# Mutating a nanobody against tRNA-specific adenosine deaminase

Target, tRNA-specific adenosine deaminase from Bacillota: MVEKYMKMALLEAKKAYCEDEIPVGCVIVHKNEIIACGYNEKESKNSAIRHAEIVAIEAACGKLGSWRLDDCDLYVTLEPCMMCLGAIIEARIKNVYFGTKNNSEQMYDKIRVKSFVNLIFVNSGSCSKILSDFFVNKRKK

Starting nanobody (both chains are numbered sequentially): QVQLQESGGGLVQAGGSLRLSCAVSGIDFSSIMVYWYRQAPGKQRELVAIIWRDGSTDYADSAKGRFTISRDNTKNTVYLQMDNLKPEDTAVYYCNAIGNKKEYWGQGTQVTVSS

All structures and effects here come from computation, not experiment.

## 1. Ile50Leu and Ile98Ala

Q: Could Ile50Leu with Ile98Ala cost the binder some of its grip?

A: Yes, the predicted grip loosens sharply. In CDR2, Ile50 only grazes the target's Leu10, while Ile98 in CDR3 rests against the target's Lys14, Tyr17 and Cys18. Alanine may be too small to cover that patch, but the mutant has no reliable pose, and either mutation could be responsible.

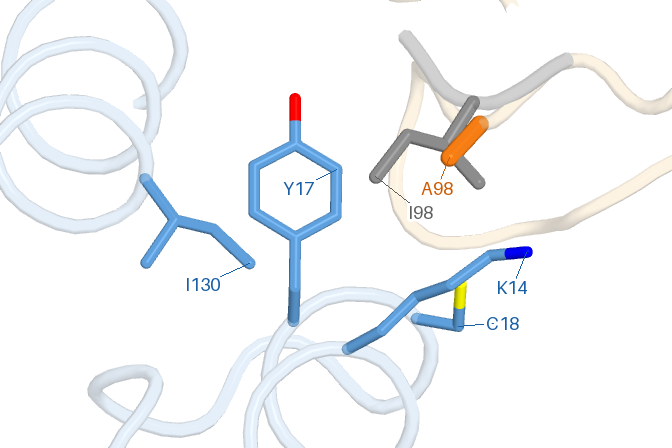
Ile98Ala, with the old side chain gray, the new one orange, and target residues Lys14, Tyr17, Cys18 and Ile130 blue. The close-ups each come from a single predicted structure, whose polar contacts are dashed; a bond that most other predictions lack is treated as absent in the text.

## 2. Tyr35Asn and Tyr59Asp

Q: True or false: Tyr35Asn with Tyr59Asp would cost the binder some binding.

A: True, much of the predicted binding is lost, and no convincing complex emerges. Tyr35 in CDR1 lies against the target's Lys14, and Tyr59 in CDR2 brushes its Lys7. Small polar residues may be poor replacements for rings beside a lysine's greasy stem.

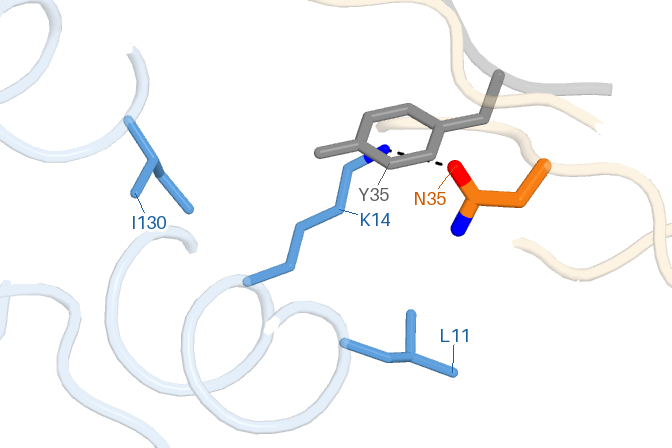
Tyr35Asn near target residues Leu11, Lys14 and Ile130.

## 3. Asp58Glu and Asn96Ser

Q: Would Asp58Glu with Asn96Ser tighten or loosen the grip?

A: Loosen it greatly, according to the prediction. Asp58 in CDR2 forms a salt bridge with the target's Lys7 and a hydrogen bond to its Ser126. Asn96 in CDR3 hydrogen-bonds to the target's Lys14. The replacements keep similar chemistry but change length, so reach may matter, though the pose is too uncertain to tell.

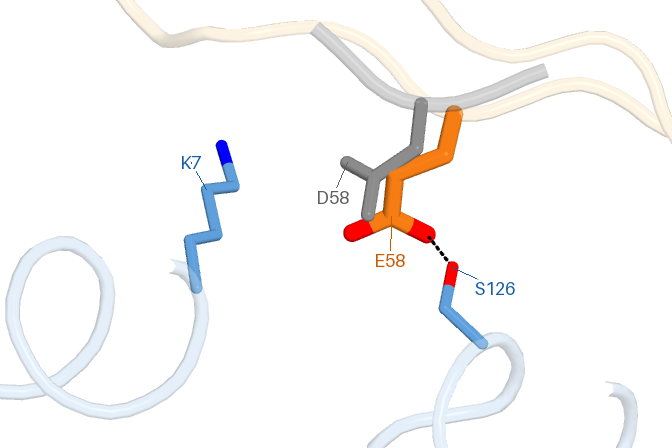
Asp58Glu beside target residues Lys7 and Ser126.

## 4. Met33Leu and Arg53Thr

Q: Do Met33Leu and Arg53Thr together tend to improve or spoil binding?

A: They are predicted to spoil it badly. Met33 in CDR1 nestles against the target's Tyr17 and Asp133, whereas leucine just skims its Ile130. Arg53 in CDR2 forms a salt bridge with Asp133, but threonine finds no lasting partner. The binder's Asp58 and Lys64 also lose their salt bridges to the target's Lys7 and Glu3, suggesting that the disturbance spreads.

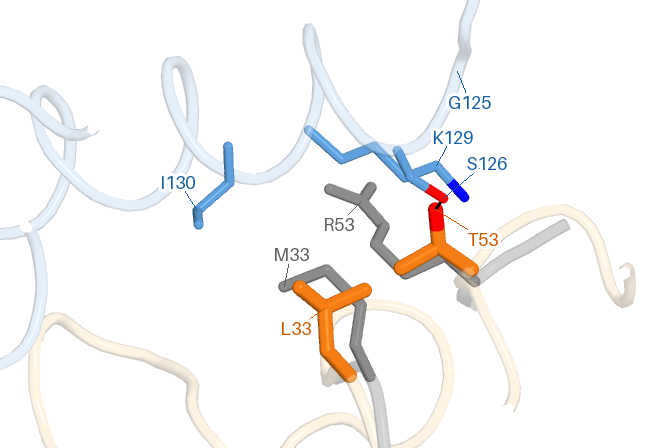
Arg53Thr and Met33Leu near target residues Gly125, Ser126, Lys129 and Ile130, with the old binder laid onto the new pose.

## 5. Asn96Glu

Q: Does Asn96Glu hurt binding?

A: Yes, predicted binding falls steeply, leaving no trustworthy pose. Glutamate might seem a natural partner for the target's Lys14, to which Asn96 hydrogen-bonds. But the binder's Glu103 already pairs with that lysine, and a longer, charged side chain may crowd the site or repel Glu103.

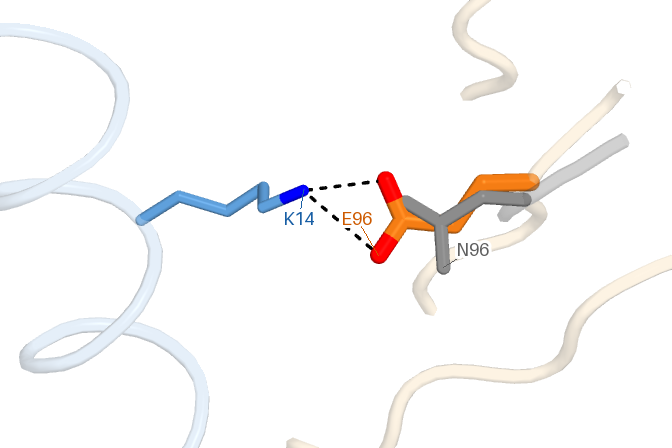
Asn96Glu beside the target's Lys14.

## 6. Ile98Leu and Glu103Asp

Q: Is the mutant with Ile98Leu and Glu103Asp going to bind worse?

A: Yes, far worse in the prediction, with no dependable placement. Leucine shifts the branch of the side chain facing the target's Lys14, Tyr17 and Cys18. Aspartate shortens Glu103 in CDR3, which forms a salt bridge with Lys14 and leans on Cys18. Either change could upset a close fit.

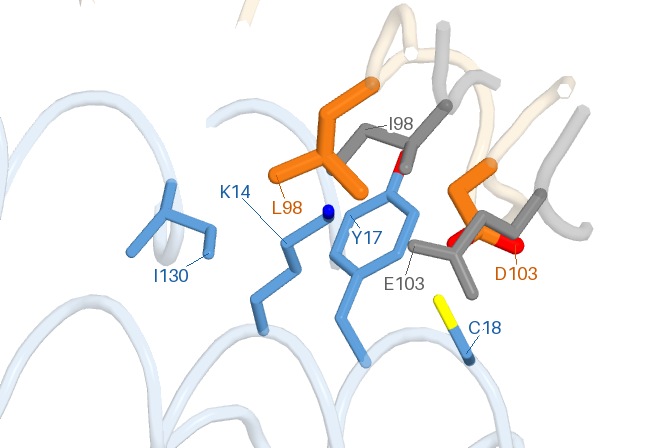
Ile98Leu and Glu103Asp near target residues Lys14, Tyr17, Cys18 and Ile130.

## 7. Tyr59Asp and Glu103Trp

Q: Could Tyr59Asp with Glu103Trp weaken the grip?

A: Yes, the computed grip is much weaker, and the pose is unresolved. Tryptophan cannot replace Glu103's salt bridge to the target's Lys14. However, Tyr59Asp, at the light contact with the target's Lys7, also appears in mutant 2 and could contribute to both losses.

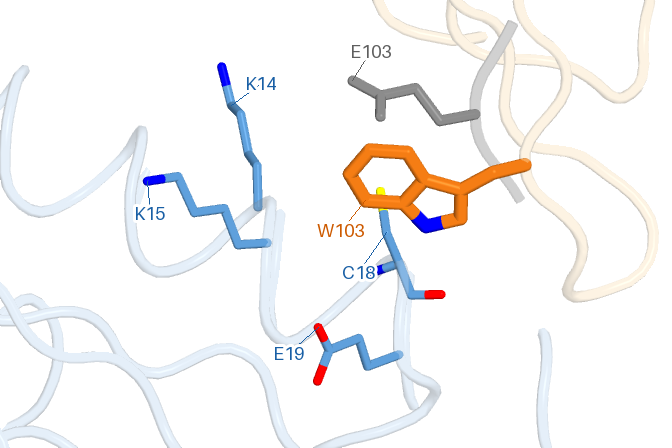
Glu103Trp near target residues Lys14, Lys15, Cys18 and Glu19.

## 8. Ile98Val

Q: True or false: Ile98Val would cost the binder some binding.

A: False; it gains predicted binding and becomes the running best. Valine stays against the target's Lys14 and Tyr17 but gives up Cys18. The contacts alone do not explain the gain. Perhaps valine, which branches next to the backbone as isoleucine does, keeps the useful shape while fitting more easily.

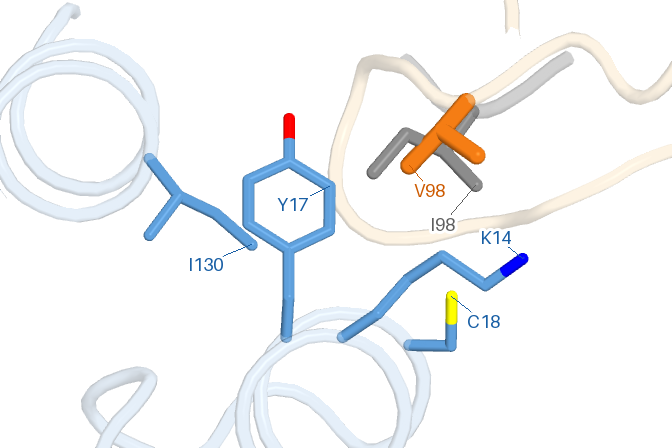
Ile98Val among target residues Lys14, Tyr17, Cys18 and Ile130.

## 9. Arg53Trp and Asn100Asp

Q: Would adding Arg53Trp and Asn100Asp tighten or loosen the grip?

A: Likely neither: predicted binding is about the same, and neither mutation is kept. Tryptophan trades the salt bridge with the target's Asp133 for packing against Lys129 and Asp133, which may compensate. In CDR3, residue 100 still hydrogen-bonds to the target's Tyr17 through its backbone, a bond that needs no particular side chain.

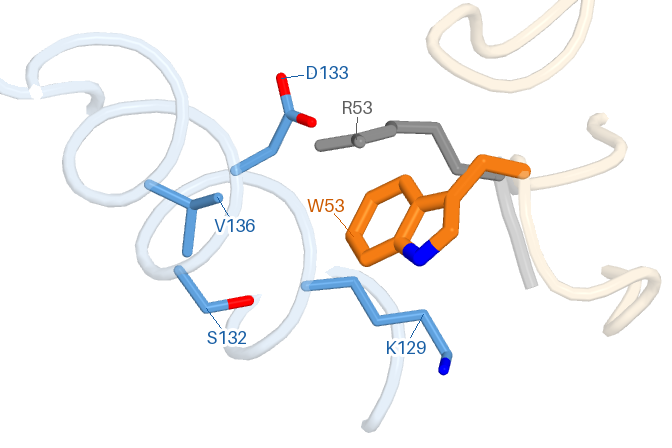
Arg53Trp near target residues Lys129, Ser132, Asp133 and Val136.

## 10. Arg53Asn and Asp54Trp

Q: Do Arg53Asn and Asp54Trp tend to improve or spoil binding?

A: They spoil predicted binding severely, and no credible pose remains. In the running best, these CDR2 neighbors complement the charges on a target helix: Arg53 pairs with Asp133, and Asp54 with Lys129. Removing both charges, while adding bulk at 54, plausibly undoes that match.

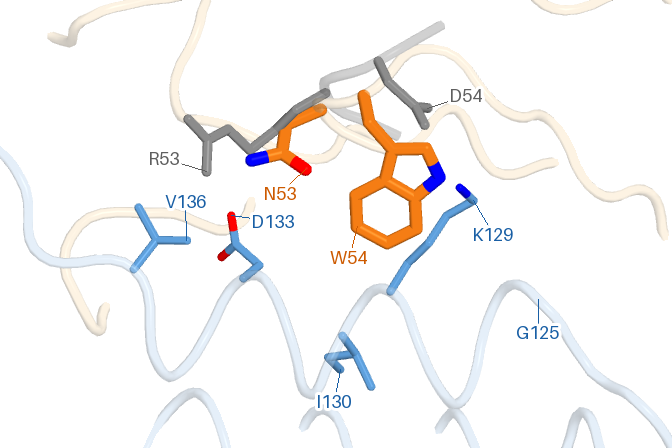
Asp54Trp and Arg53Asn near target residues Gly125, Lys129, Ile130, Asp133 and Val136, with the mutant laid onto the earlier pose.

## 11. Arg53Lys and Lys102Phe

Q: Does Arg53Lys with Lys102Phe hurt binding?

A: Yes, predicted binding drops. Lys53 keeps the salt bridge to the target's Asp133. In CDR3, Lys102 grazes the target's Tyr17 and Cys18, and phenylalanine grazes only Cys18.

Elsewhere, the binder's Asn100 swaps its backbone hydrogen bond to Tyr17 for packing, Lys101 leaves the target's Phe134, and Met33 leaves Asp133. This hints that Phe102 unsettles CDR3, though it is not tested alone.

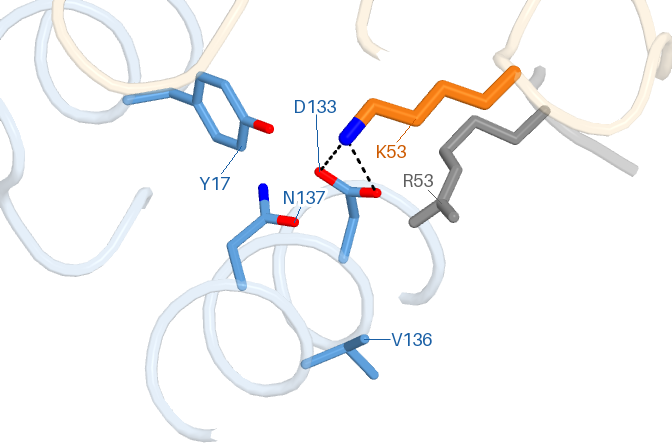
Arg53Lys near target residues Tyr17, Asp133, Val136 and Asn137.

## 12. Tyr35Trp and Glu103Arg

Q: Is the mutant with Tyr35Trp and Glu103Arg going to bind worse?

A: Yes, it is predicted to bind far worse, and in a different pose. Tyr35 in the running best touches the target's Leu11 and Lys14, while tryptophan meets Cys18 instead. Arg103 abandons Lys14 for a salt bridge with the target's Asp20 and hydrogen bonds to the backbone of Tyr17 and Cys18. Extra bulk and a reversed charge probably push the binder away from Lys14.

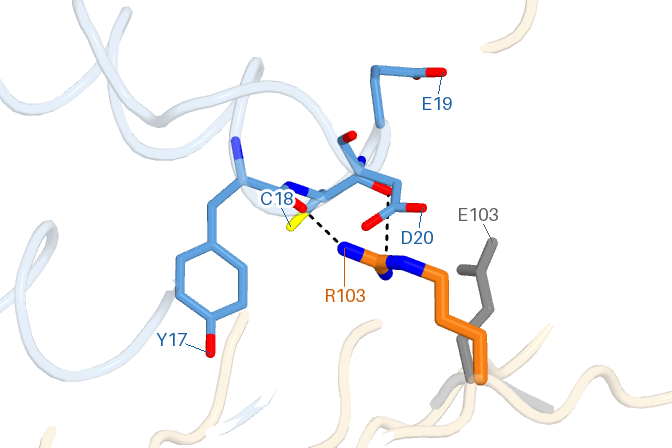
Glu103Arg near target residues Tyr17, Cys18, Glu19 and Asp20, with the old binder laid onto the new pose.

## 13. Met33Phe and Ser56Asp

Q: Could Met33Phe with Ser56Asp cost the binder some grip?

A: No, the predicted grip tightens, and both mutations join Val98 in the running best. Phenylalanine keeps methionine's contacts with the target's Tyr17 and Asp133, offering a broader, stiffer surface. In CDR2, Ser56's hydrogen bond to the target's Lys129 gives way to a salt bridge and packing. Either or both could supply the gain.

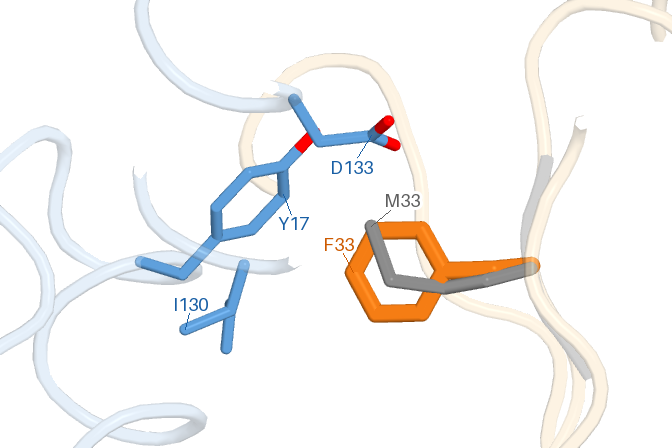
Met33Phe beside target residues Tyr17, Ile130 and Asp133.

## 14. Phe33Leu and Gly99Ser

Q: True or false: Phe33Leu with Gly99Ser would cost the binder some binding.

A: True, the predicted loss is large. Leucine hardly reaches the target's Tyr17 and Asp133, echoing mutant 4 and suggesting that it is too short. Gly99 in CDR3 brushes Tyr17, whereas serine holds no stable contact and may restrict the loop. The binder's Trp52 also loses its hydrogen bond to the target's Ser126.

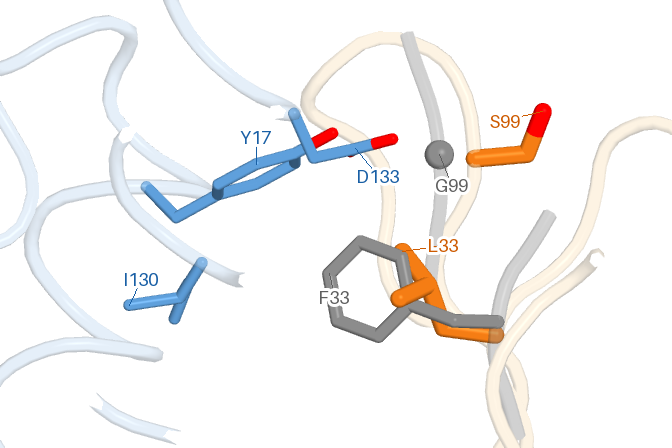
Phe33Leu and Gly99Ser near target residues Tyr17, Ile130 and Asp133.

## 15. Tyr35Phe and Arg53Lys

Q: Would Tyr35Phe with Arg53Lys tighten or loosen the grip?

A: Tighten it, in the prediction, so both are kept. Phe35 still sits against the target's Leu11 and Lys14, and Lys53 still pairs with its Asp133. These unchanged partners leave the gain unexplained, though shedding a hydroxyl may suit the greasy patch. The result also points toward Lys102Phe as the problem in mutant 11.

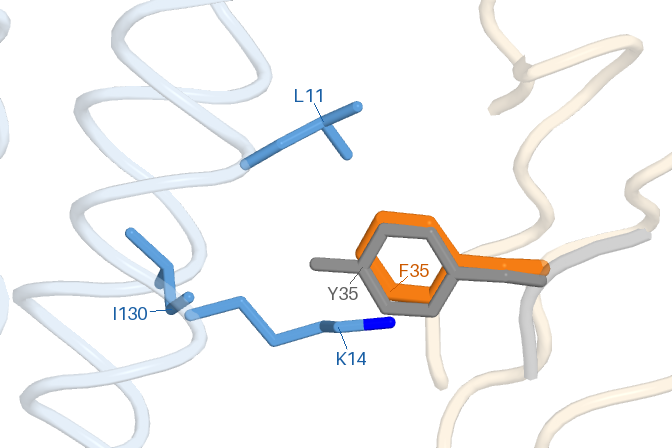
Tyr35Phe beside target residues Leu11, Lys14 and Ile130.

## What this target wants

The best design overall carries Met33Phe, Tyr35Phe, Arg53Lys, Ser56Asp and Ile98Val. It has a confidently modelled interface and is predicted to bind far better than the start.

Final sequence: QVQLQESGGGLVQAGGSLRLSCAVSGIDFSSIFVFWYRQAPGKQRELVAIIWKDGDTDYADSAKGRFTISRDNTKNTVYLQMDNLKPEDTAVYYCNAVGNKKEYWGQGTQVTVSS

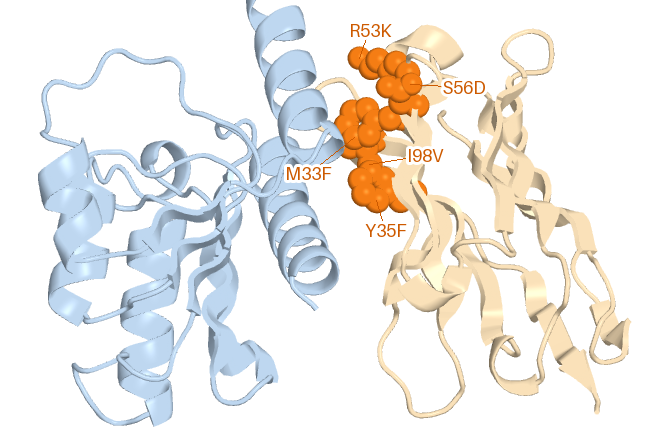
The final complex, with the target pale blue, the binder pale orange, and side chains that differ from the start as orange spheres.

Around the target's Leu11, Lys14 and Tyr17, the predictions favor well-fitted nonpolar side chains: phenylalanine at binder positions 33 and 35, and compact valine at 98. They also favor keeping Lys14's polar partners, the binder's Tyr37, Asn96 and Glu103.

Along the target's helix from Ser126 to Asp133, the favored CDR2 has Trp52 against Ser126, Lys129 and Ile130, aspartates at 54 and 56 for Lys129, and a long side chain at 53, with lysine in the best design. At the edges, the binder's Asp58, Lys64 and Lys101 meet opposite charges on the target's Lys7, Glu3 and Asp20.

The predictions argue most directly against glutamate at 96. With less certainty, because these changes come in pairs, they disfavor leucine at 33, asparagine or tryptophan at 35, short polar residues at 53, alanine or leucine at 98, and replacing Asp54, Asp58 or Glu103.